What a helical, positively charged surface asks of a nanobody

Let's start with the surface itself. The target is a MarR-family transcriptional regulator from Salisediminibacterium, a class of proteins best known for binding DNA. The patch our nanobody covers is mostly helical, with loops along its edge. It is rich in arginine and lysine, but between those charges lie greasy and aromatic side chains, and a few acidic residues sit to one side. A binder here has to answer both characters at once.

Target sequence: MSDEINHLLGYQLSLTAHLLQNEHNRRLSELDMTGAQSKAIYLLKRFGRQSQTALQERMYIKGSTMNGIIDSLDKKALIEKSDSASDRRVKEISLTESGIHMEEQIWGAIKELEEKLTSGLTDQEKEKMLEMLHTIQENVSDGHAIERK

Starting nanobody: QVQLQESGGGLVQAGGSLRLSCAASGRTSGIQEFGWFRQAPGKEREFVAAVFWSGGSTYYADSVKGRFTISRDNAKNTVFLQMNSLKPEDTAVYYCAGLRYFGLLERLGIRAYWGKGTQVTVSS

The predicted pose of the binder on its target:
């Protein structure tokens, strides 16, 4: 009688998410990147040049943590800092050419993991799974405000 | 559960103006930033402008600074993009986005809701 929790979709989703996060972090470490650094790289690619304050808001983290991430990316030559044209006291952050290349490598790692994850599934099964996952996400997503950490 | 509806696109001559609107409905209380992105044929979707709902801070891509202005009407959950001095290079499908940020790592900490897009065509 050990089938009760293993048949709960919520339990299986939690286990799957944990396994995937661990595998992705392992692949990121092969690129000498942390998850937080990869999030910053993605935001810089998506929004382009932006203030450190805007990046921190989008990272959803405290300023001291943001400083550490910026310092690390700067040491790796993945970002560059510049003064804002409208306010020289404001520092703006953008990807270097190496940073853009790193973002492409991270995306490649994501795609490779996706291929491994879905090995043995048909396209129809993947599409159906996506529909079901979206339904589940809607069922658990409430409109309440999320507190900032 | 969030719906975003763009309007105001169309055809305009270079140097002209357009005003885009984005009406947000549904569970919008968790959205922290609203923005506009655009995608020209054969190119990747790119950032145009955004406004943080709390505090009202605005941000613009370099290519549109001084020509485009983002604004909001909190009472109507509506975001506007005033586009002046339009150039043929501004031709694209413009997408409204609502963004919710979490402390999770990687892209998992970013939830984006997209509108269907509105075409803007700037003729020379």
């Amino acid at each position: 009688m050990s089938d009760e929790i293993n048949h709960l979709l919520g339990y299986q989703l939690s286990l799957t998410a944990h396994l995937l996060q661990n595998e992705h972090n392992r692949r990121l470490s092969e690129l000498d990147m942390t998850g937080a650094q990869s999030k910053a790289i993605y935001l810089l690619k998506r929004f382009g040049r932006q203030s450190q304050t805007a990046l921190q808001e989008r990272m959803y983290i405290k300023g001291s943590t943001m400083n550490g991430i910026i310092d690390s990316l700067d040491k790796k030559a993945l970002i560059e800092k510049s003064d804002s044209a409208s306010d020289r006291r404001v520092k703006e952050i953008s990807l270097t050419e190496s940073g853009i290349h790193m973002e492409e490598q991270i995306w490649g790692a994501i795609k490779e993991l996706e291929e491994k994850l879905t090995s043995g599934l048909t396209d129809q099964e993947k599409e159906k799974m996506l529909e079901m996952l979206h339904t589940i996400q809607e069922n658990v997503s409430d409109g309440h405000a999320i507190e900032r950490k | 559960q969030v719906q975003l509806q763009e309007s105001g696109g169309g055809l305009v001559q270079a140097g002209g103006s357009l005003r885009l609107s984005c009406a947000a409905s549904g569970r919008t209380s968790g959205i922290q930033e609203f923005g506009w992105f655009r995608q020209a044929p054969g190119k990747e979707r790119e950032f145009v402008a955004a406004v943080f709902w709390s505090g009202g801070s605005t941000y613009y891509a370099d290519s549109v600074k001084g020509r485009f202005t983002i604004s909001r009407d909190n009472a109507k959950n509506t975001v506007f993009l005033q586009m002046n001095s339009l150039k043929p290079e501004d031709t694209a499908v413009y997408y409204c986005a609502g963004l919710r940020y979490f402390g999770l790592l990687e892209r998992l900490g970013i939830r984006a809701y997209w509108g269907k897009g509105t075409q803007v065509t700037v003729s020379s």

Nothing here was tested at the bench: the structures are computed, and so is every effect on binding. Residues are numbered sequentially along each chain.

In the starting model, the nanobody's E33, in CDR1, forms a salt bridge with target R58. Framework residues E44 and D62 pair with target K45 and R49, while binder F47 packs against target F47. CDR3 does much of the rest: the backbones of F102 and L104 hydrogen-bond to target K39, and I110 packs on target K39, Y42 and L43. This design is our first reference.

The first candidate carries F102->P/R107->L, both in CDR3. F102 gives that backbone hydrogen bond to target K39, and R107 packs on target Y42 and W107 and forms a salt bridge with target E103. The candidate ranks far worse, so the reference stands. The model no longer settles on a placement, so there are no new contacts to read. Proline stiffens the backbone just where the K39 bond is made, which may contribute, but the two swaps are not separated.

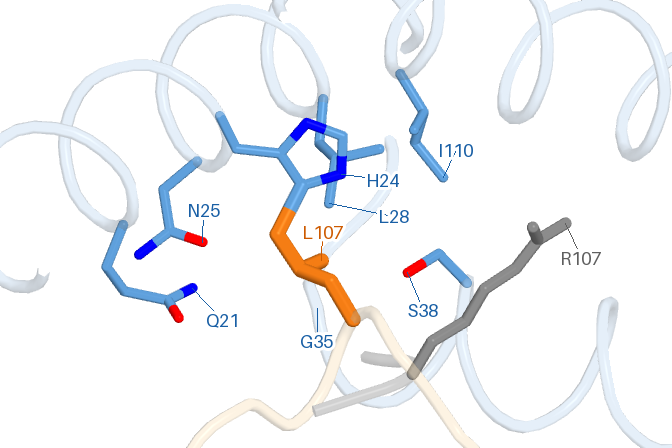
R107->L in close-up, old side chain gray, new one orange, with target residues including Q21, G35, S38 and I110 in blue. Only one of the repeated predictions is pictured each time, with dashes for its possible hydrogen bonds; the description keeps to bonds found in a majority of the models.

Next comes Q32->N/L105->S. Q32, in CDR1, only grazes target Y60; L105, in CDR3, packs on target G35 and A36. This one ranks better and becomes the reference. N32 still grazes Y60, and S105 now makes only slight contact with A36. Nearby, E106 gains a backbone hydrogen bond to target Q21, and R107 both hydrogen-bonds to and packs on Q21. Some packing goes: F37 leaves target R46, and I110 leaves K39. The new polar contacts at Q21 may outweigh those losses, but we can't say which swap brings the gain.

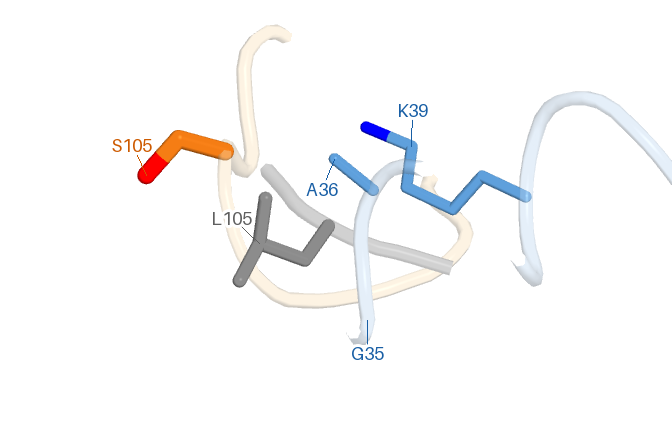
L105->S beside target G35, A36 and K39.

Now S105->Q/L108->I. S105 touches A36 lightly, while L108 packs on target K39 and Y42. The candidate ranks far worse, and the reference is kept. Again the model finds no settled placement. Isoleucine is about as greasy as leucine and similar in size, so the old contacts do not explain so large a drop.

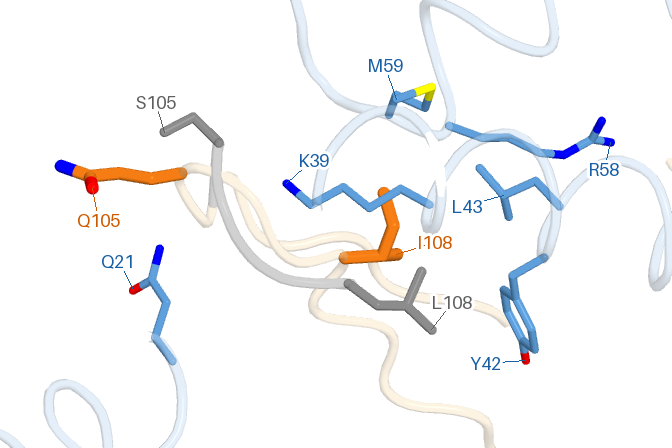
L108->I and S105->Q, with target residues including Q21, K39, Y42 and L43.

The following candidate is E33->T/R100->M. E33 holds the salt bridge with target R58, and R100, in CDR3, hydrogen-bonds to target S141. Predicted binding is greatly diminished, and neither swap is carried forward. No reliable placement emerges. Threonine has no charge to offer R58, which probably hurts, though R100->M may share the blame.

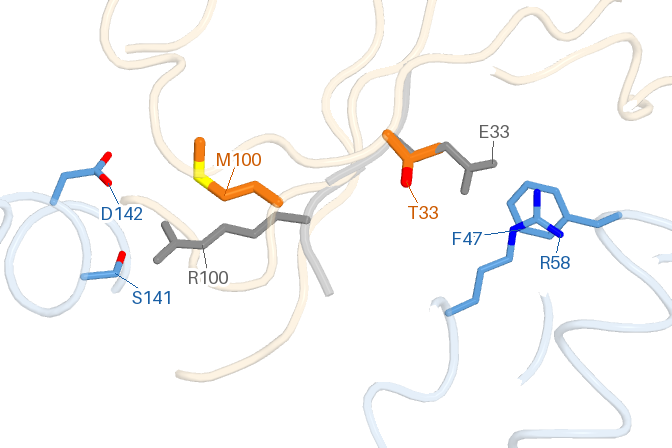
R100->M and E33->T laid onto the earlier design's pose, with target F47, R58, S141 and D142.

Then A50->G/G109->D. A50, in CDR2, lightly touches target R58, and G109, in CDR3, lightly touches target K39. The result ranks far worse; the reference does not move. The modelled complex loses its defined arrangement. An acidic residue near K39 sounds attractive on charge alone, so these contacts leave the result unexplained.

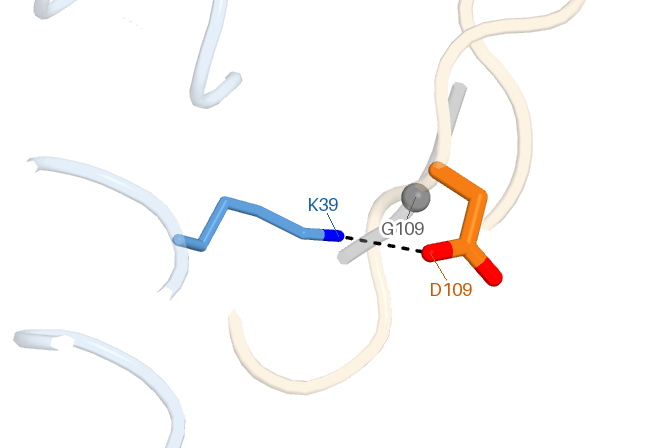
G109->D near target K39.

We stay in CDR3 for E106->S/R107->L. In the reference, E106 makes its backbone hydrogen bond to target Q21, and R107 hydrogen-bonds to and packs on the same residue. The candidate ranks better and is our new reference. S106 now makes light contact with Q21, G35 and K39, and L107 makes light contact with target S38, K39 and I110. Removing a positive charge from the neighborhood of K39 may help, but the pair also removes a negative one, and nothing separates the two. Leucine at 107 also appeared in the first candidate, so its effect may depend on its company.

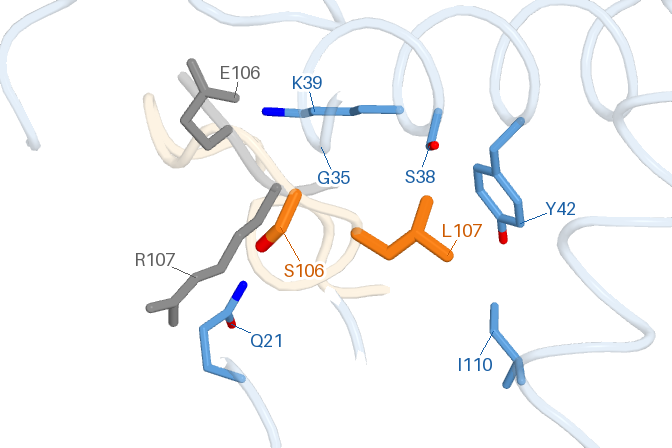
R107->L and E106->S, with the old binder laid onto the new pose, near target Q21, S38, K39 and Y42.

On this reference we try R100->K/G103->L. R100 now hydrogen-bonds through its side chain to the backbone of target H144, and G103 brushes target M59, Y60 and K149. The candidate ranks far worse and is set aside, with no dependable placement in the model. Lysine keeps the positive charge, so losing charge is not the answer; leucine's added bulk at a glycine position is one possibility.

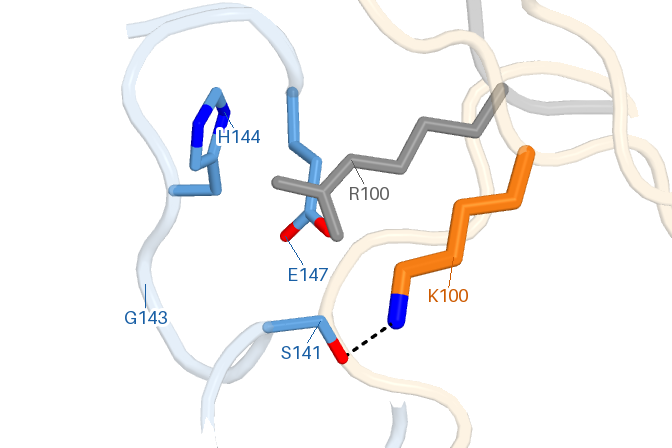
R100->K with target S141, G143, H144 and E147.

E33->D/F102->Y revisits two positions. E33 still pairs with target R58; F102 keeps its backbone bond to K39 and packs on target I146. Binding is predicted to fall a long way, and the reference stays. D33 only grazes R58, Y102 packs on target S141 and A145, and the whole binder shifts. S29 and N32 pick up hydrogen bonds to target E147 and to the backbone of I146, and N32 packs on R148, but E44 loses K45 and F52 loses E57. Aspartate is shorter than glutamate and may not reach R58 as well, though F102->Y could equally drive the shift.

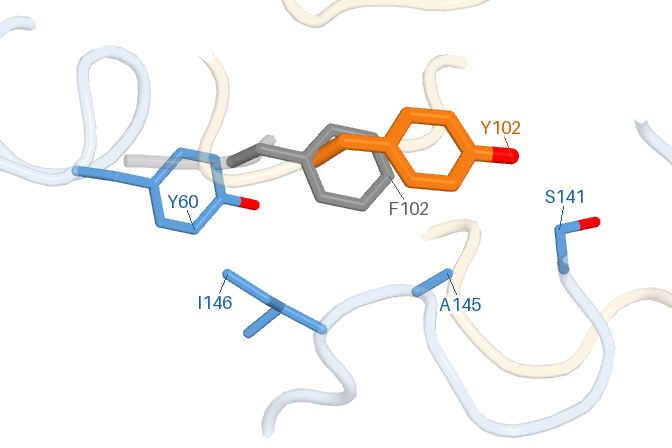
F102->Y with target Y60, S141, A145 and I146.

The next pair is Y101->F/S105->P. Y101, in CDR3, packs on target R58 and Y60, while S105 has no steady target contact. The candidate ranks worse, so we keep what we had. F101 holds the same packing, and P105 even gains a backbone-to-backbone hydrogen bond with A36 and packs on it. The listed contacts do not account for the drop; losing tyrosine's polar hydroxyl may matter.

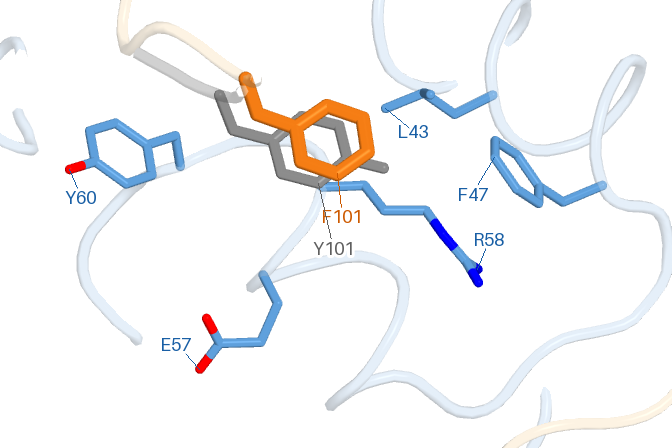
Y101->F with target residues including F47, E57, R58 and Y60.

G103->E/S105->G follows. G103 lightly touches M59, Y60 and K149, and S105 still has no steady partner. Binding is predicted to diminish, and the reference is unchanged. E103 grazes only Y60, and G105 grazes Q21. Elsewhere, F102 loses its backbone bond to K39 and R111 loses its hydrogen bond to target Q137. Those losses fit the poorer ranking, though neither swap can be blamed alone.

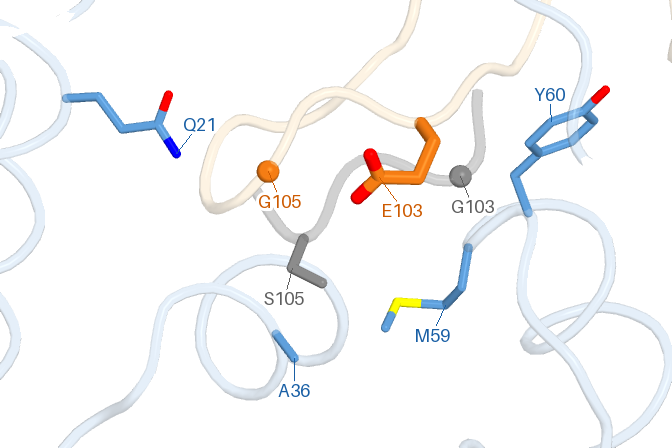
G103->E and S105->G with target Q21, A36, M59 and Y60.

Here S105->G returns, paired with F102->L. F102 gives the K39 backbone bond and packs on I146. This candidate ranks about level with the reference, which we retain. L102 keeps both contacts, and G105 forms a backbone-to-backbone hydrogen bond with A36. Leucine is greasy like phenylalanine, which may be enough against I146.

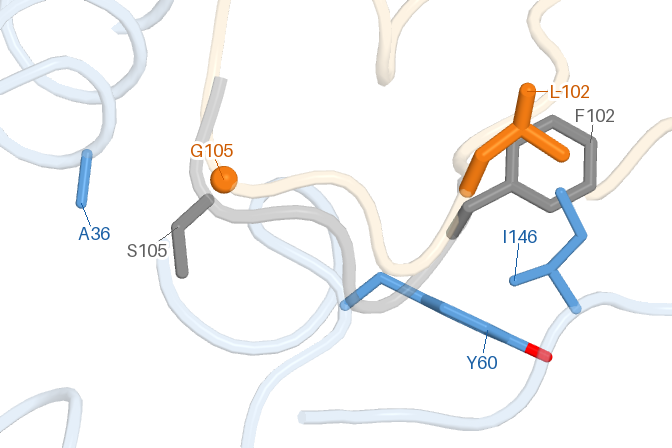
F102->L and S105->G with target A36, Y60 and I146.

Y101->F comes back too, now with I110->F. Y101 packs on R58 and Y60, and I110 packs on K39, Y42 and L43. The candidate ranks worse and goes no further. F101 keeps its packing, but F110 packs only on Y42; S106 gains a backbone hydrogen bond to target H24. The larger ring may fit this spot less well than isoleucine, with Y101->F a possible second cause.

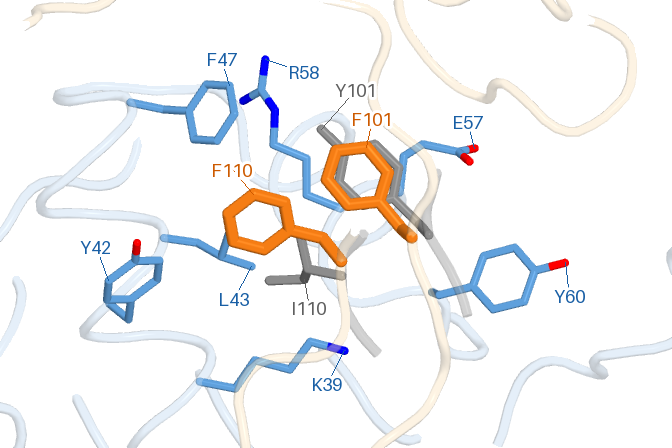
Y101->F and I110->F with target residues including Y42, L43, R58 and Y60.

Now N32->S/F102->E. N32 grazes Y60; F102 has its K39 bond and its packing on I146. There is no real change in rank, and the reference holds. S32 has no steady contact, and E102 gives up I146 but keeps the backbone bond to K39. S105 gains a backbone-to-backbone bond with A36, while R111 loses Q137. The gains and losses may simply balance.

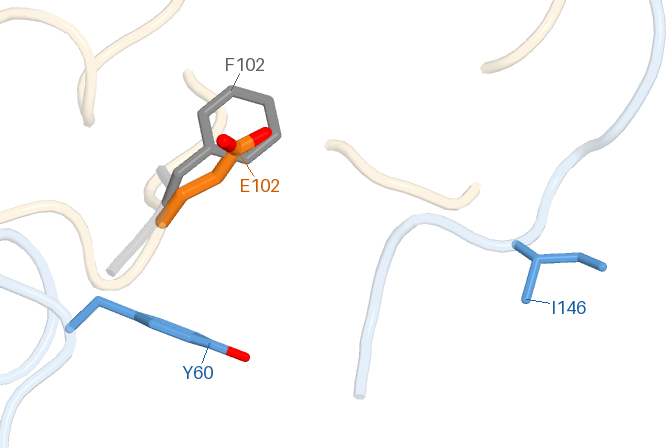
F102->E with target Y60 and I146.

In CDR2 we try Y59->L, together with S105->G. Y59 packs on target A54, and S105 has no steady contact. The ranking is again about even, so neither swap is adopted. L59 packs on target F47 and Q50 instead, and G105 grazes Q21, but E44 loses its salt bridge with K45. New greasy packing may be offsetting that lost charge pair.

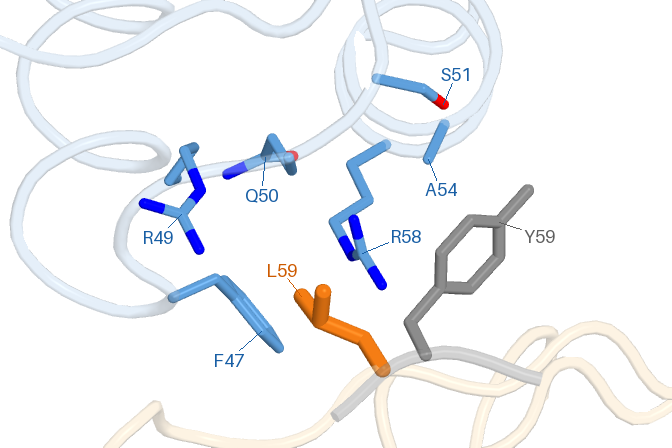
Y59->L with target residues including F47, Q50, A54 and R58.

L99->F/S105->L puts leucine back at 105. L99, in CDR3, packs on target F47, and S105 has no steady contact. The candidate is predicted to boost binding and becomes the reference. F99 still packs on F47, L105 packs on A36 and forms a backbone-to-backbone hydrogen bond with it, and F37 packs on R46 again. An aromatic ring facing F47 is a plausible help. P105 made the same A36 contacts in a candidate that ranked worse, so those contacts alone do not guarantee a gain.

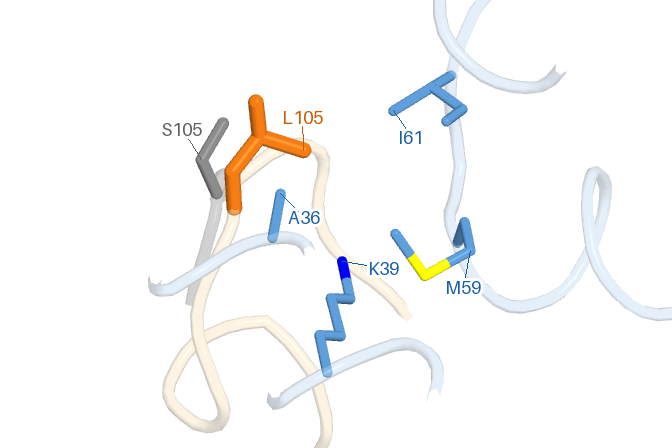
S105->L with target A36, K39, M59 and I61.

Two tyrosines arrive in S29->Y/G109->Y. S29 has no steady contact, and G109 only grazes K39. The candidate ranks far worse and is dropped. Y29 packs on target D142, G143 and A145, while Y109 still grazes K39; L107 packs on Q21 and L108 on K39. Against that, R27 loses its salt bridge with target E138, and L104 loses its backbone bond to K39. The bulk of the tyrosines may disturb these older contacts.

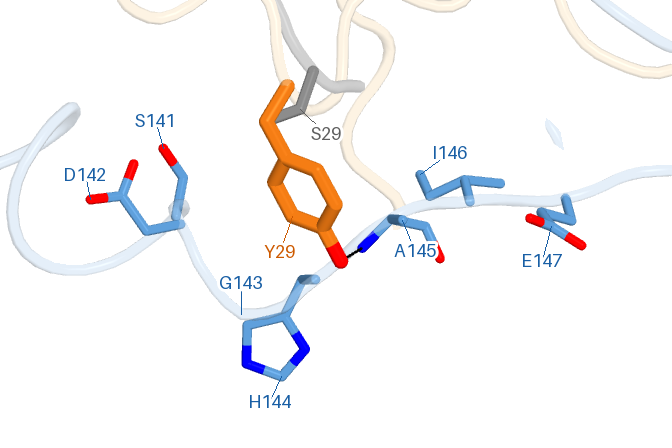
S29->Y with target residues including D142, G143, H144 and A145.

Last, G30->I/S106->G. G30, in CDR1, has no steady contact, and S106 lightly touches G35 and K39. The candidate ranks worse, leaving the reference in place. I30 grazes H144, and G106 gains a backbone-to-backbone hydrogen bond with G35. The contacts alone give no reason for the decline.

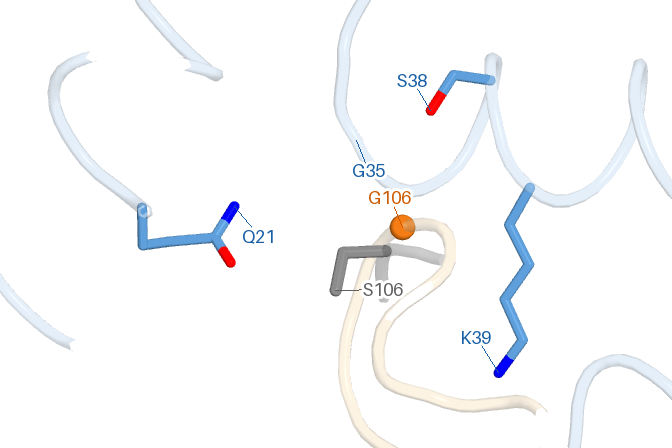
S106->G with target Q21, G35, S38 and K39.

So the best design is the one carrying L99->F/S105->L, and it ranks far better than the start. Four residues differ from the original: N32, F99, S106 and L107. Position 105 has gone from leucine to serine and back.

Final nanobody: QVQLQESGGGLVQAGGSLRLSCAASGRTSGINEFGWFRQAPGKEREFVAAVFWSGGSTYYADSVKGRFTISRDNAKNTVFLQMNSLKPEDTAVYYCAGFRYFGLLSLLGIRAYWGKGTQVTVSS

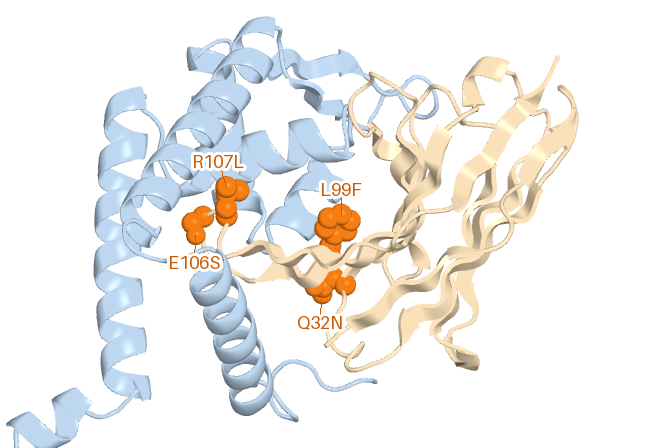
The whole final complex, target pale blue and binder pale orange, with the side chains that differ from the start as orange spheres.

What does this target want from a binder? The predictions favor acidic side chains opposite its positive charges. Glutamate at 33 faces R58, and both threonine and aspartate there came with far worse rankings, though each had a partner swap. E44 facing K45 and D62 facing R49 follow the same logic, but were never swapped themselves. On the acidic side, R27 pairs with target E138 and D142 in the final model, so a positive charge suits that edge.

Between the charges, the predictions favor greasy and aromatic side chains: phenylalanine at 99 against F47, isoleucine at 110 over K39, Y42 and L43, and leucine at 107 near Y42. Tyrosine at 101 looks worth keeping, since both candidates with phenylalanine there ranked worse, again in company. Position 105 is less clear: serine and leucine each appeared in a gain, so its neighbors seem to matter.

K39 wants the backbone of CDR3, through residues 102 and 104. Leucine or glutamate at 102 kept that bond and held rank; proline and tyrosine came with large drops. The advice is to protect the backbone first, then choose the side chain.

Finally, be wary of filling small positions. Every candidate that replaced G103 or G109 ranked worse or far worse, and so did the one that replaced G30. Changes at R100 and L108 also came with large drops. Because all of these were paired swaps, treat them as cautions to test one at a time.